Designing a nanobody against a glutaredoxin domain-containing protein

Target, a glutaredoxin domain-containing protein from the CS clade: MALRCNMRPVSAATTSRRSAIAVTKPASVSRNFAVRVSASAGPVNGMSPELKKSIDDLIATNKIVVFMKGTRQFPMCGFSNTVVQILNVMEVPYQTVNILEDDAVRSGMKEYSQWPTFPQVYINGEFFGGCDIMIEAYQSGELKEQLEIALNS

Starting nanobody, numbered sequentially like the target: QVQLQESGGGLVQAGGSLRLSCTASGRTFLLIRMGWFRQAPGKDREFVAAINWEDGSTDNAGSVKGRFTISRDNAKNTVYLQMNSLKPEDTAVYYCAAAYKGYTTEESKFRYWGQGTQVTVSS

In silico complex, binder last:
Amino acid sequence: MALRCNMRPVSAATTSRRSAIAVTKPASVSRNFAVRVSASAGPVNGMSPELKKSIDDLIATNKIVVFMKGTRQFPMCGFSNTVVQILNVMEVPYQTVNILEDDAVRSGMKEYSQWPTFPQVYINGEFFGGCDIMIEAYQSGELKEQLEIALNS
Amino acid sequence: QVQLQESGGGLVQAGGSLRLSCTASGRTFLLIRMGWFRQAPGKDREFVAAINWEDGSTDNAGSVKGRFTISRDNAKNTVYLQMNSLKPEDTAVYYCAAAYKGYTTEESKFRYWGQGTQVTVSS
Repeated sequence: MALRCNMRPVSAATTSRRSAIAVTKPASVSRNFAVRVSASAGPVNGMSPELKKSIDDLIATNKIVVFMKGTRQFPMCGFSNTVVQILNVMEVPYQTVNILEDDAVRSGMKEYSQWPTFPQVYINGEFFGGCDIMIEAYQSGELKEQLEIALNS
Repeated sequence: QVQLQESGGGLVQAGGSLRLSCTASGRTFLLIRMGWFRQAPGKDREFVAAINWEDGSTDNAGSVKGRFTISRDNAKNTVYLQMNSLKPEDTAVYYCAAAYKGYTTEESKFRYWGQGTQVTVSS
């Protein structure tokens, strides 16, 4: 039995993201969580206001959070595993959330981040990207800089 | 919604041991850290020990260092507090608590609390 990642690999990395027409935010329209739908659209995605508040709280209080398939010890998707391995090599503290535990979180996080796949990495309270973004940032050295900023702030 | 249920409290002689358990139920996968606080009669509630779910990192209050050990069983959503070499001053109600913030020992960061279990150490 093989659990497959939710991947059409490609696209995610290049298409970008945020079509949030709203104000064209490049890396992360998510920079403005308050502007996005986070204004509670109700539980349409299955994310109640109480759940959203818990998610906001978790992301705001931890420097690095990864929403992923599986757990840190047992990733259930190659993309999720890759992100965990990168963070382990960087030797930084991080927290993970296994989105397979709850469909409301799984579907709600796609709307929350405006990103359709997992893993989803949040650094210093802001959506950073998925697996492809993490790989690129790791290989270029940019990830090290971002993590040092987050951990020292 | 998360509920925490403690068990394992009771009466024990000084020098003895007890193991407390706390089982979490509900939407527990969002929790990052669980731990124990205690409140002796007439005193403020104080931190005892806590553990992070995923990496197992622990913190212990100085007053219980070397005597109490916190551990976890992630499959059962349970944390344990092994209390050895108990002293009368360990007498208190012990509360299980859970937080979304890792590595914290601050009471105000723990969002969910159990009802408490009494530990009484007689001399």

All structures here are computed models, and all binding outcomes are predictions drawn from them rather than measurements.

1. Problem: Is a mutant with Glu54His and Asp55Glu, both in the binder's CDR2, predicted to bind worse than the starting design? Solution: No, about equally. His54 keeps a hydrogen bond to the backbone of target Thr96, but loses a second bond to that residue and the packing against it and target Arg72. Glu55 rests against Arg72, which the shorter aspartate only grazes, so losses and gains may cancel. The starting design remains the baseline, the best design so far.

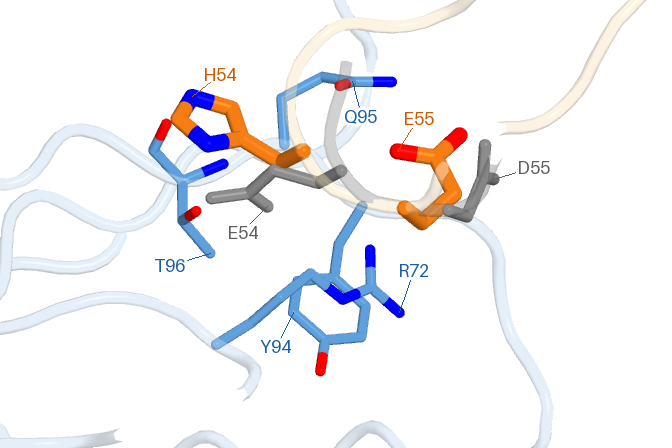
Glu54His and Asp55Glu, with old side chains in gray, new ones in orange, and target residues including Arg72 and Thr96 in blue. Each close-up shows one of several predicted models, with close polar atoms joined by dashes; the description keeps to bonds found in a majority of the models.

2. Problem: What does Phe29Val, in CDR1, do to binding? Solution: It greatly strengthens predicted binding. Phe29 lies against target Val97, Glu101, Asp102 and Val105, whereas valine touches only Asp102. Binder Leu30 now reaches target Val105, while binder Tyr103 loses its packing on target Pro93. The smaller side chain may let the loop settle better, even though it touches less itself. This mutant becomes the baseline.

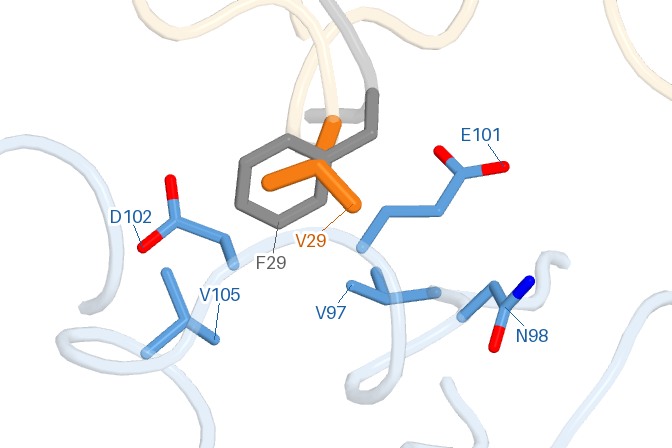
Phe29Val beside target Val97, Glu101, Asp102 and Val105.

3. Problem: Is the mutant with Val29His in CDR1 and Glu54Tyr in CDR2 an improvement over the baseline? Solution: No, it is predicted to be a large step backward. In the baseline, Val29 touches target Asp102, while Glu54 meets target Thr71 and hydrogen-bonds to the backbone of Arg72. The mutant cannot be placed reliably on the target, so its contacts are unknown. Both replacements add rings, but neither can be blamed alone, and neither is kept.

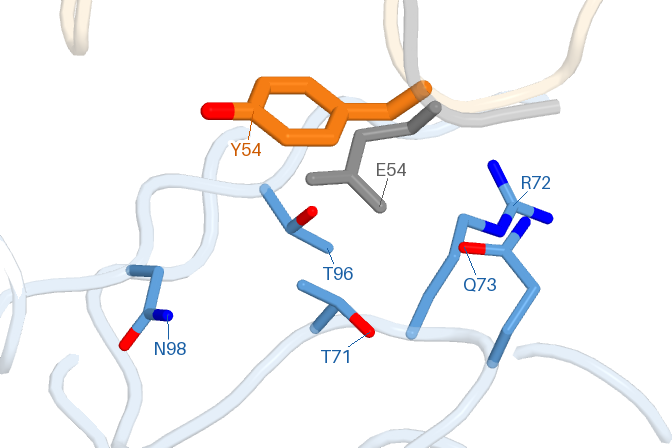
Glu54Tyr with target Thr71, Arg72 and Thr96.

4. Problem: Is the nanobody a worse binder than the baseline after Val29Phe in CDR1 and Lys101Glu in CDR3? Solution: Yes, it is predicted to bind far worse. Phe29 recovers its former contacts, and binder Leu30 trades target Val105 for Leu58. The binder's new Glu101 still touches target Thr61 but lacks lysine's hydrogen bond to its backbone. Restoring phenylalanine could explain the decline by itself, leaving the cost of the charge reversal uncertain. The baseline stands.

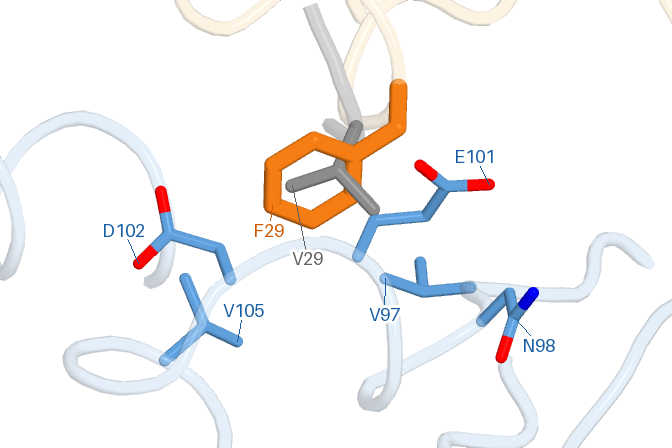
Val29Phe beside target Val97, Glu101, Asp102 and Val105.

5. Problem: Is the CDR2 mutant Asp55Trp expected to bind the target worse? Solution: Yes, far worse. Asp55 forms a salt bridge with target Arg72, and tryptophan merely lies against that arginine. A small acidic side chain seems to suit this positively charged spot better than a bulky neutral ring. Asp55 stays.

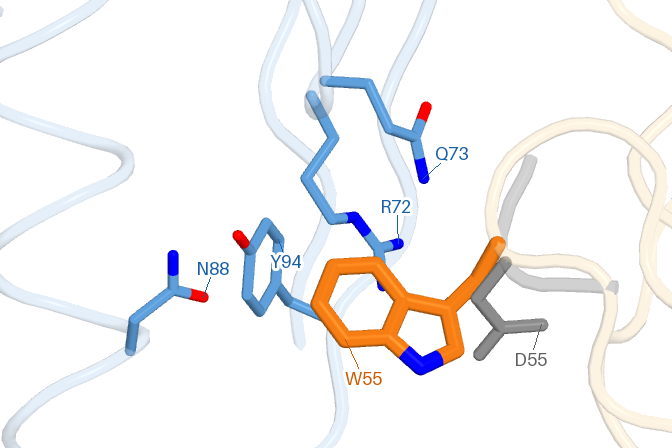
Asp55Trp with target Arg72, Gln73, Asn88 and Tyr94.

6. Problem: What does Val29Arg, in CDR1, do to binding? Solution: It weakens predicted binding. Arginine keeps the contact with target Asp102, adds a backbone hydrogen bond to it, and forms a salt bridge with target Glu101. Binder Leu30 and Asn52 also gain contacts. However, binder Arg27 loses its hold on target Leu51 and Asp102, and binder Glu54 loses its hydrogen bond to target Arg72. A long side chain here may disturb more than it adds, and Val29 is retained.

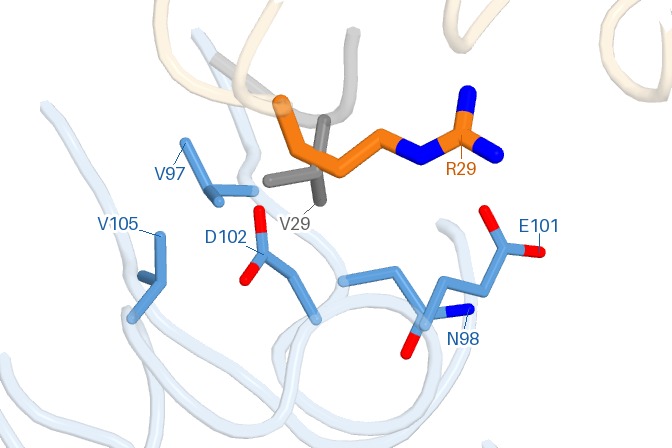
Val29Arg near target Glu101, Asp102 and Val105.

7. Problem: Is the CDR3 mutant Tyr100Ala an improvement over the baseline? Solution: No, it is a predicted step backward. Tyr100 hydrogen-bonds to target Ser54 and lies across target Ser54, Asp57 and Leu58, all on one helix. Alanine preserves only the Leu58 contact and the backbone hydrogen bond to target Asn62. Binder Leu30 also loses target Val105. A methyl group is probably too small to cover this helix face, and the baseline is unchanged.

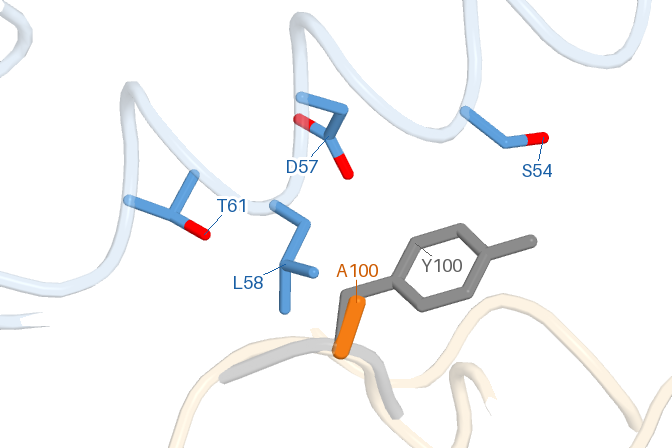
Tyr100Ala with target Ser54, Asp57, Leu58 and Thr61.

8. Problem: Is the nanobody a worse binder after Tyr100Lys, at the same CDR3 position? Solution: Yes, its modeled binding is far worse. Like alanine, lysine keeps target Leu58 and Asn62 but gives up target Ser54 and Asp57, forming no salt bridge with the latter. Binder Tyr103 regains target Pro93. A flexible, charged chain appears to be a poor substitute for the ring, though the contacts do not explain why it fares worse than alanine. Tyr100 stays.

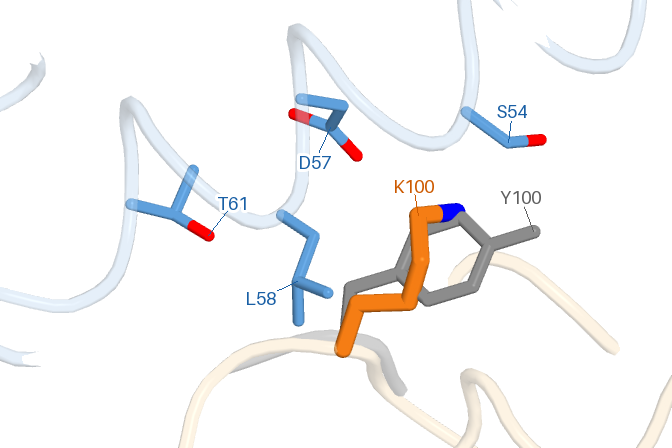
Tyr100Lys with target Ser54, Asp57, Leu58 and Thr61.

9. Problem: Is the mutant with Arg33Thr in CDR1 and Tyr103Gly in CDR3 predicted to bind worse? Solution: No, better. Arg33 has no lasting contact with the target, Tyr103 only brushes target Arg72, Pro93 and Gln95, and neither new residue holds a contact. The gains appear in CDR2, where Asn52 hydrogen-bonds to target Gln95 and Glu54 adds a salt bridge to target Arg72 and packing on Thr96. Trimming bulk may let that loop seat better, although the two replacements cannot be credited separately. Both enter the baseline.

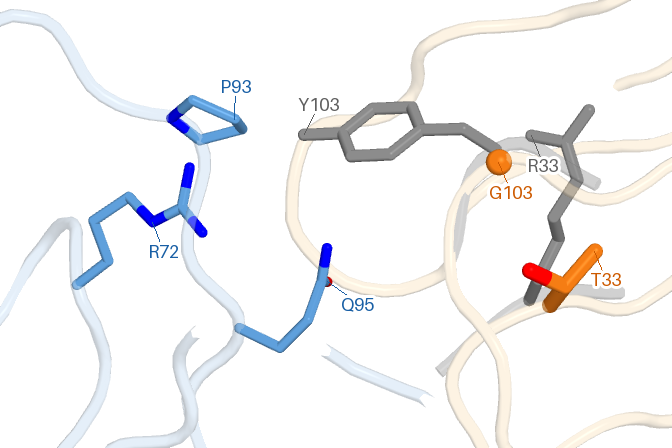
Tyr103Gly and Arg33Thr with target Arg72, Pro93 and Gln95.

10. Problem: What does Arg111Lys, in CDR3, do to binding? Solution: Nothing notable; predicted binding holds steady. Arg111 forms a salt bridge with target Asp57, while the shorter lysine makes no persistent contact despite having the same charge. That bridge therefore seems to contribute little. The baseline keeps Arg111.

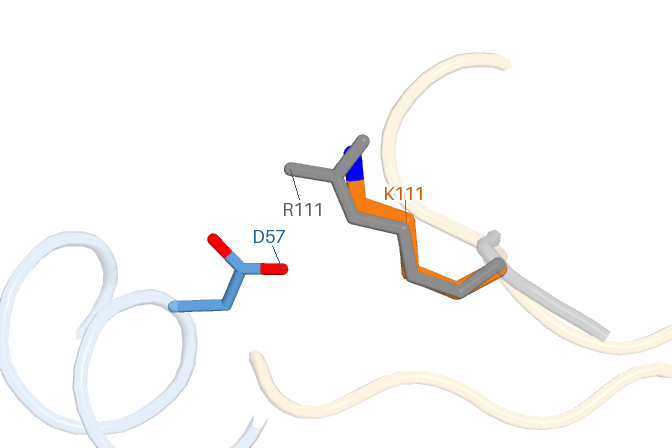
Arg111Lys with target Asp57.

11. Problem: Is the CDR3 mutant Tyr100Ser an improvement over the baseline? Solution: No, predicted binding takes a step backward. Serine keeps the contacts with target Leu58 and Asn62 and hydrogen-bonds to target Asp57, but loses tyrosine's bond to target Ser54 and its packing on Ser54 and Asp57. Binder Gln1 picks up a hydrogen bond to that target serine, while binder Asn52 loses its bond to target Gln95. A hydroxyl apparently cannot stand in for the broad ring, and the replacement is dropped.

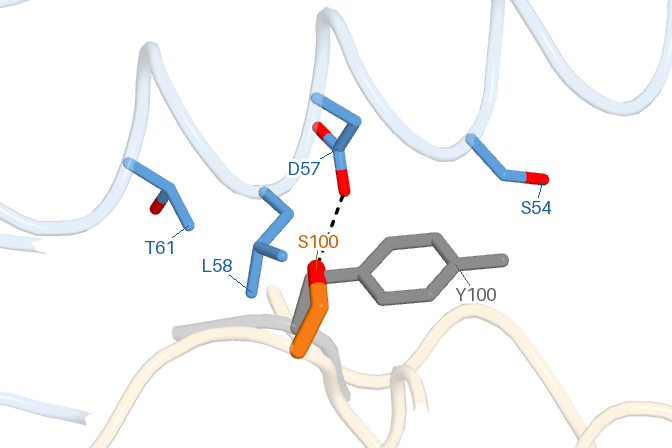
Tyr100Ser with target Ser54, Asp57, Leu58 and Thr61.

12. Problem: Is the nanobody a worse binder than the baseline after Leu30Trp, in CDR1? Solution: Yes, it is expected to bind far worse. Leu30 nestles in a largely hydrophobic patch formed by target Ser54, Ile55, Leu58, Val97 and Val105. With tryptophan, no trustworthy arrangement of the complex emerges. The double ring is plausibly too large for the space that leucine fills. Leu30 stays.

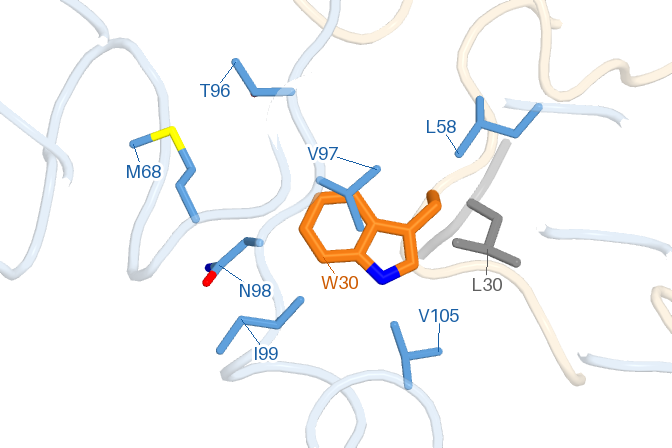
Leu30Trp, overlaid on the earlier design's pose, with target Leu58, Val97 and Val105.

13. Problem: Is the CDR1 mutant Arg27His predicted to bind the target worse? Solution: No, about equally. Histidine still touches target Leu51 and Asp102, with a hydrogen bond to Asp102 in place of the salt bridge. Binder Val29 gains target Val97 and Asn98, but binder Asn52 loses target Gln95, and binder Arg111 comes near the similarly charged target Lys53. These shifts may balance out. The baseline is unchanged.

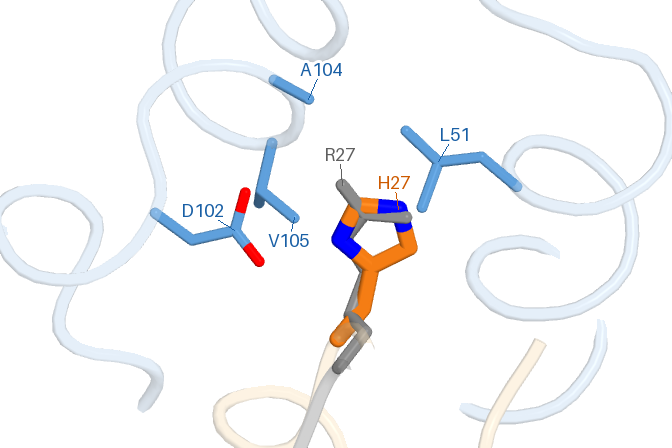
Arg27His with target Leu51, Asp102, Ala104 and Val105.

14. Problem: What does Glu54Ser, in CDR2, do to binding? Solution: It strengthens predicted binding. Serine gives up the salt bridge with target Arg72 and the packing on Arg72 and Thr96. It preserves the hydrogen bonds to both the backbone and side chain of Thr96, and now rests on target Gln95. A short polar residue may make those bonds with less crowding or less loss of flexibility. This mutant becomes the baseline.

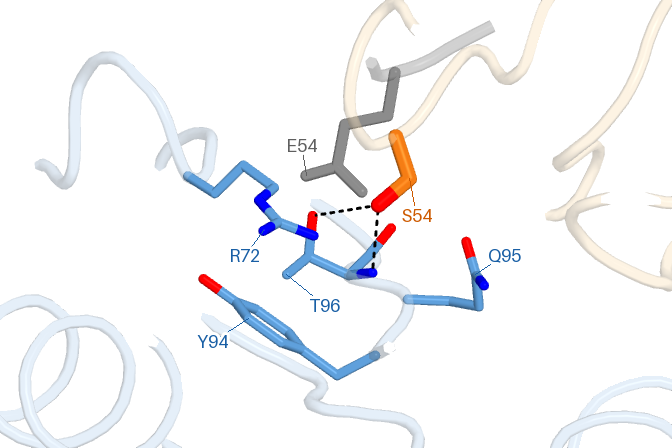
Glu54Ser with target Arg72, Gln95 and Thr96.

15. Problem: Is the CDR3 mutant with Tyr100Pro and Gly102Ile an improvement over the baseline? Solution: No, the prediction is a large step backward. Proline keeps target Leu58 and Asn62 and adds a backbone hydrogen bond to Thr61, but loses target Ser54 and Asp57. Ile102 retains glycine's backbone bond to target Asn62 and also touches Gln95. Meanwhile, binder Leu30 comes away from target Ser54, Leu58 and Val105. The result fits the earlier losses of Tyr100, though either replacement could also constrain the loop. Neither is kept.

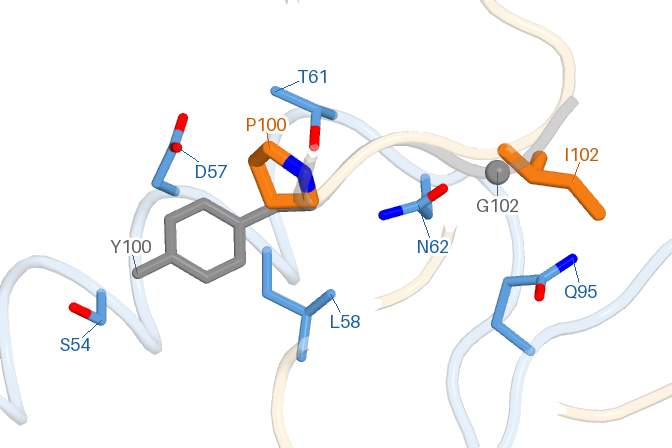
Tyr100Pro and Gly102Ile with target Ser54, Asp57, Leu58, Thr61, Asn62 and Gln95.

16. Problem: Is the nanobody a worse binder after Val29Phe in CDR1 and Arg111Lys in CDR3? Solution: Yes, its computed binding is far worse. Phe29 again spreads over target Val97, Glu101, Asp102 and Val105, while binder Leu30 loses target Ser54, Leu58 and Val105. Lys111 has neither the bridge to target Asp57 nor the close approach to Lys53. Since Arg111Lys alone makes little difference in an earlier baseline, phenylalanine is the likelier cause, perhaps by unseating Leu30. The baseline stands.

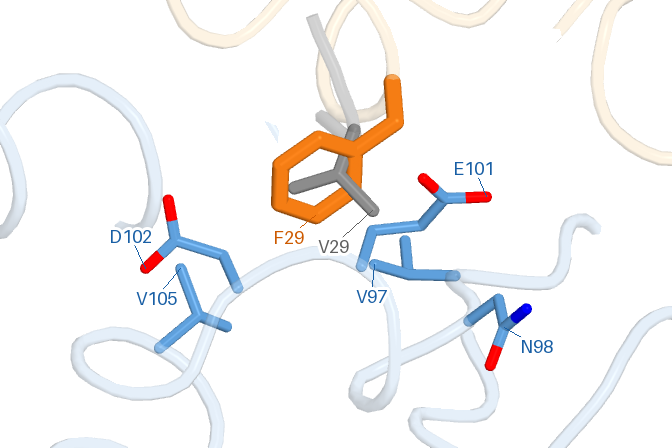
Val29Phe with target Val97, Glu101, Asp102 and Val105.

17. Problem: Is the CDR1 mutant Arg27Leu expected to bind the target worse? Solution: No, about equally. Leucine maintains the packing on target Leu51 but loses all contact with target Asp102, including the salt bridge. Together with the histidine result, this suggests that position 27 does not need a positive charge. The baseline keeps Arg27.

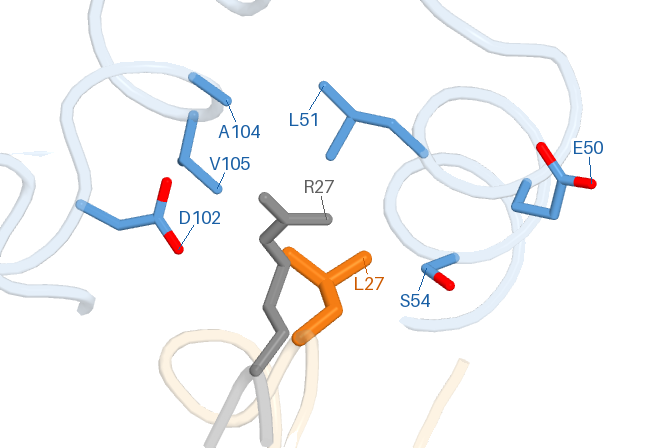
Arg27Leu with target Leu51, Asp102 and Val105.

18. Problem: What do Asp55Trp in CDR2 and Lys101Arg in CDR3 do to binding? Solution: Together they weaken predicted binding. Trp55 touches target Arg72, as aspartate does, and adds packing on target Tyr94 and a hydrogen bond to its backbone. Arg101 stays on target Thr61, bonding to its side chain instead of its backbone. Binder Ser54, however, loses target Gln95 and its bond to the Thr96 backbone. Tryptophan may be displacing its neighbor, which would fit its poor showing alone, but arginine's share is unresolved. Neither replacement is kept.

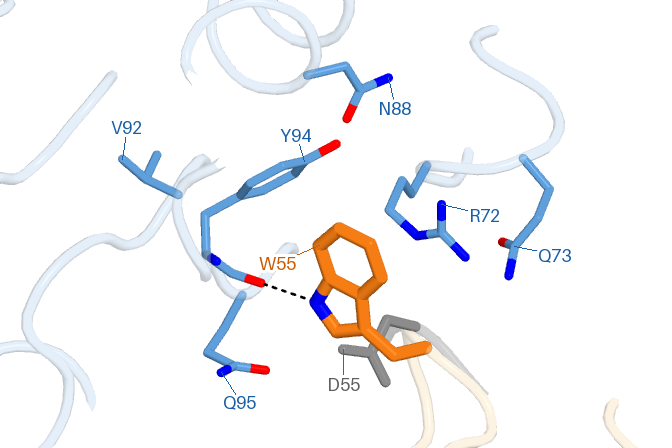
Asp55Trp with target Arg72, Tyr94 and Gln95.

The best design overall carries Phe29Val, Arg33Thr, Glu54Ser and Tyr103Gly. It is predicted to bind far better than the starting nanobody, and its interface is modeled with confidence.

Final sequence: QVQLQESGGGLVQAGGSLRLSCTASGRTVLLITMGWFRQAPGKDREFVAAINWSDGSTDNAGSVKGRFTISRDNAKNTVYLQMNSLKPEDTAVYYCAAAYKGGTTEESKFRYWGQGTQVTVSS

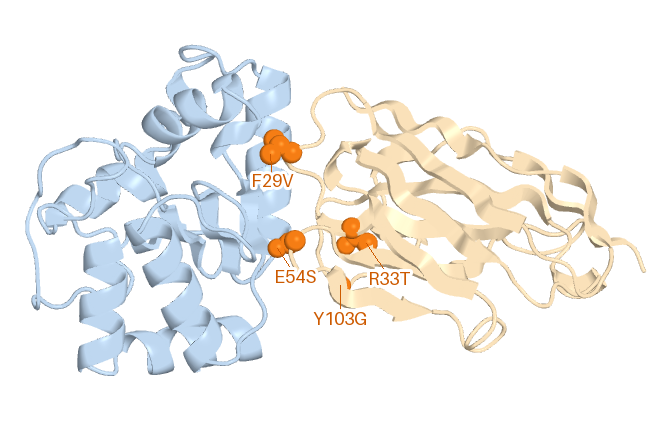
The whole final complex, with the target in pale blue, the binder in pale orange, and side chains that differ from the start as orange spheres.

The predictions favor a binder anchored by Leu30 and Tyr100. Position 30 suits a medium-sized hydrophobic side chain against target Ile55, Leu58 and Val105, with a compact valine beside it at 29. Position 100 suits tyrosine, whose ring and hydroxyl cover the target helix from Ser54 to Leu58. In CDR2, the preference is for a small hydrogen-bonding residue at 54, facing target Thr96, and an acidic one at 55, near target Arg72. Smaller residues at binder positions 33 and 103 are favored as a pair. Binder Ile32, Asn52, Lys101 and Gly102 add contacts with target Leu58, Gln95, Thr61 and Asn62, though none is tested alone.

The predictions argue against large side chains at binder position 29, tryptophan at 30 or 55, and loss of the tyrosine at 100. The salt bridges from binder positions 27 and 111 appear dispensable. On this target, extra contacts at one residue tend not to help predicted binding when its neighbors lose theirs.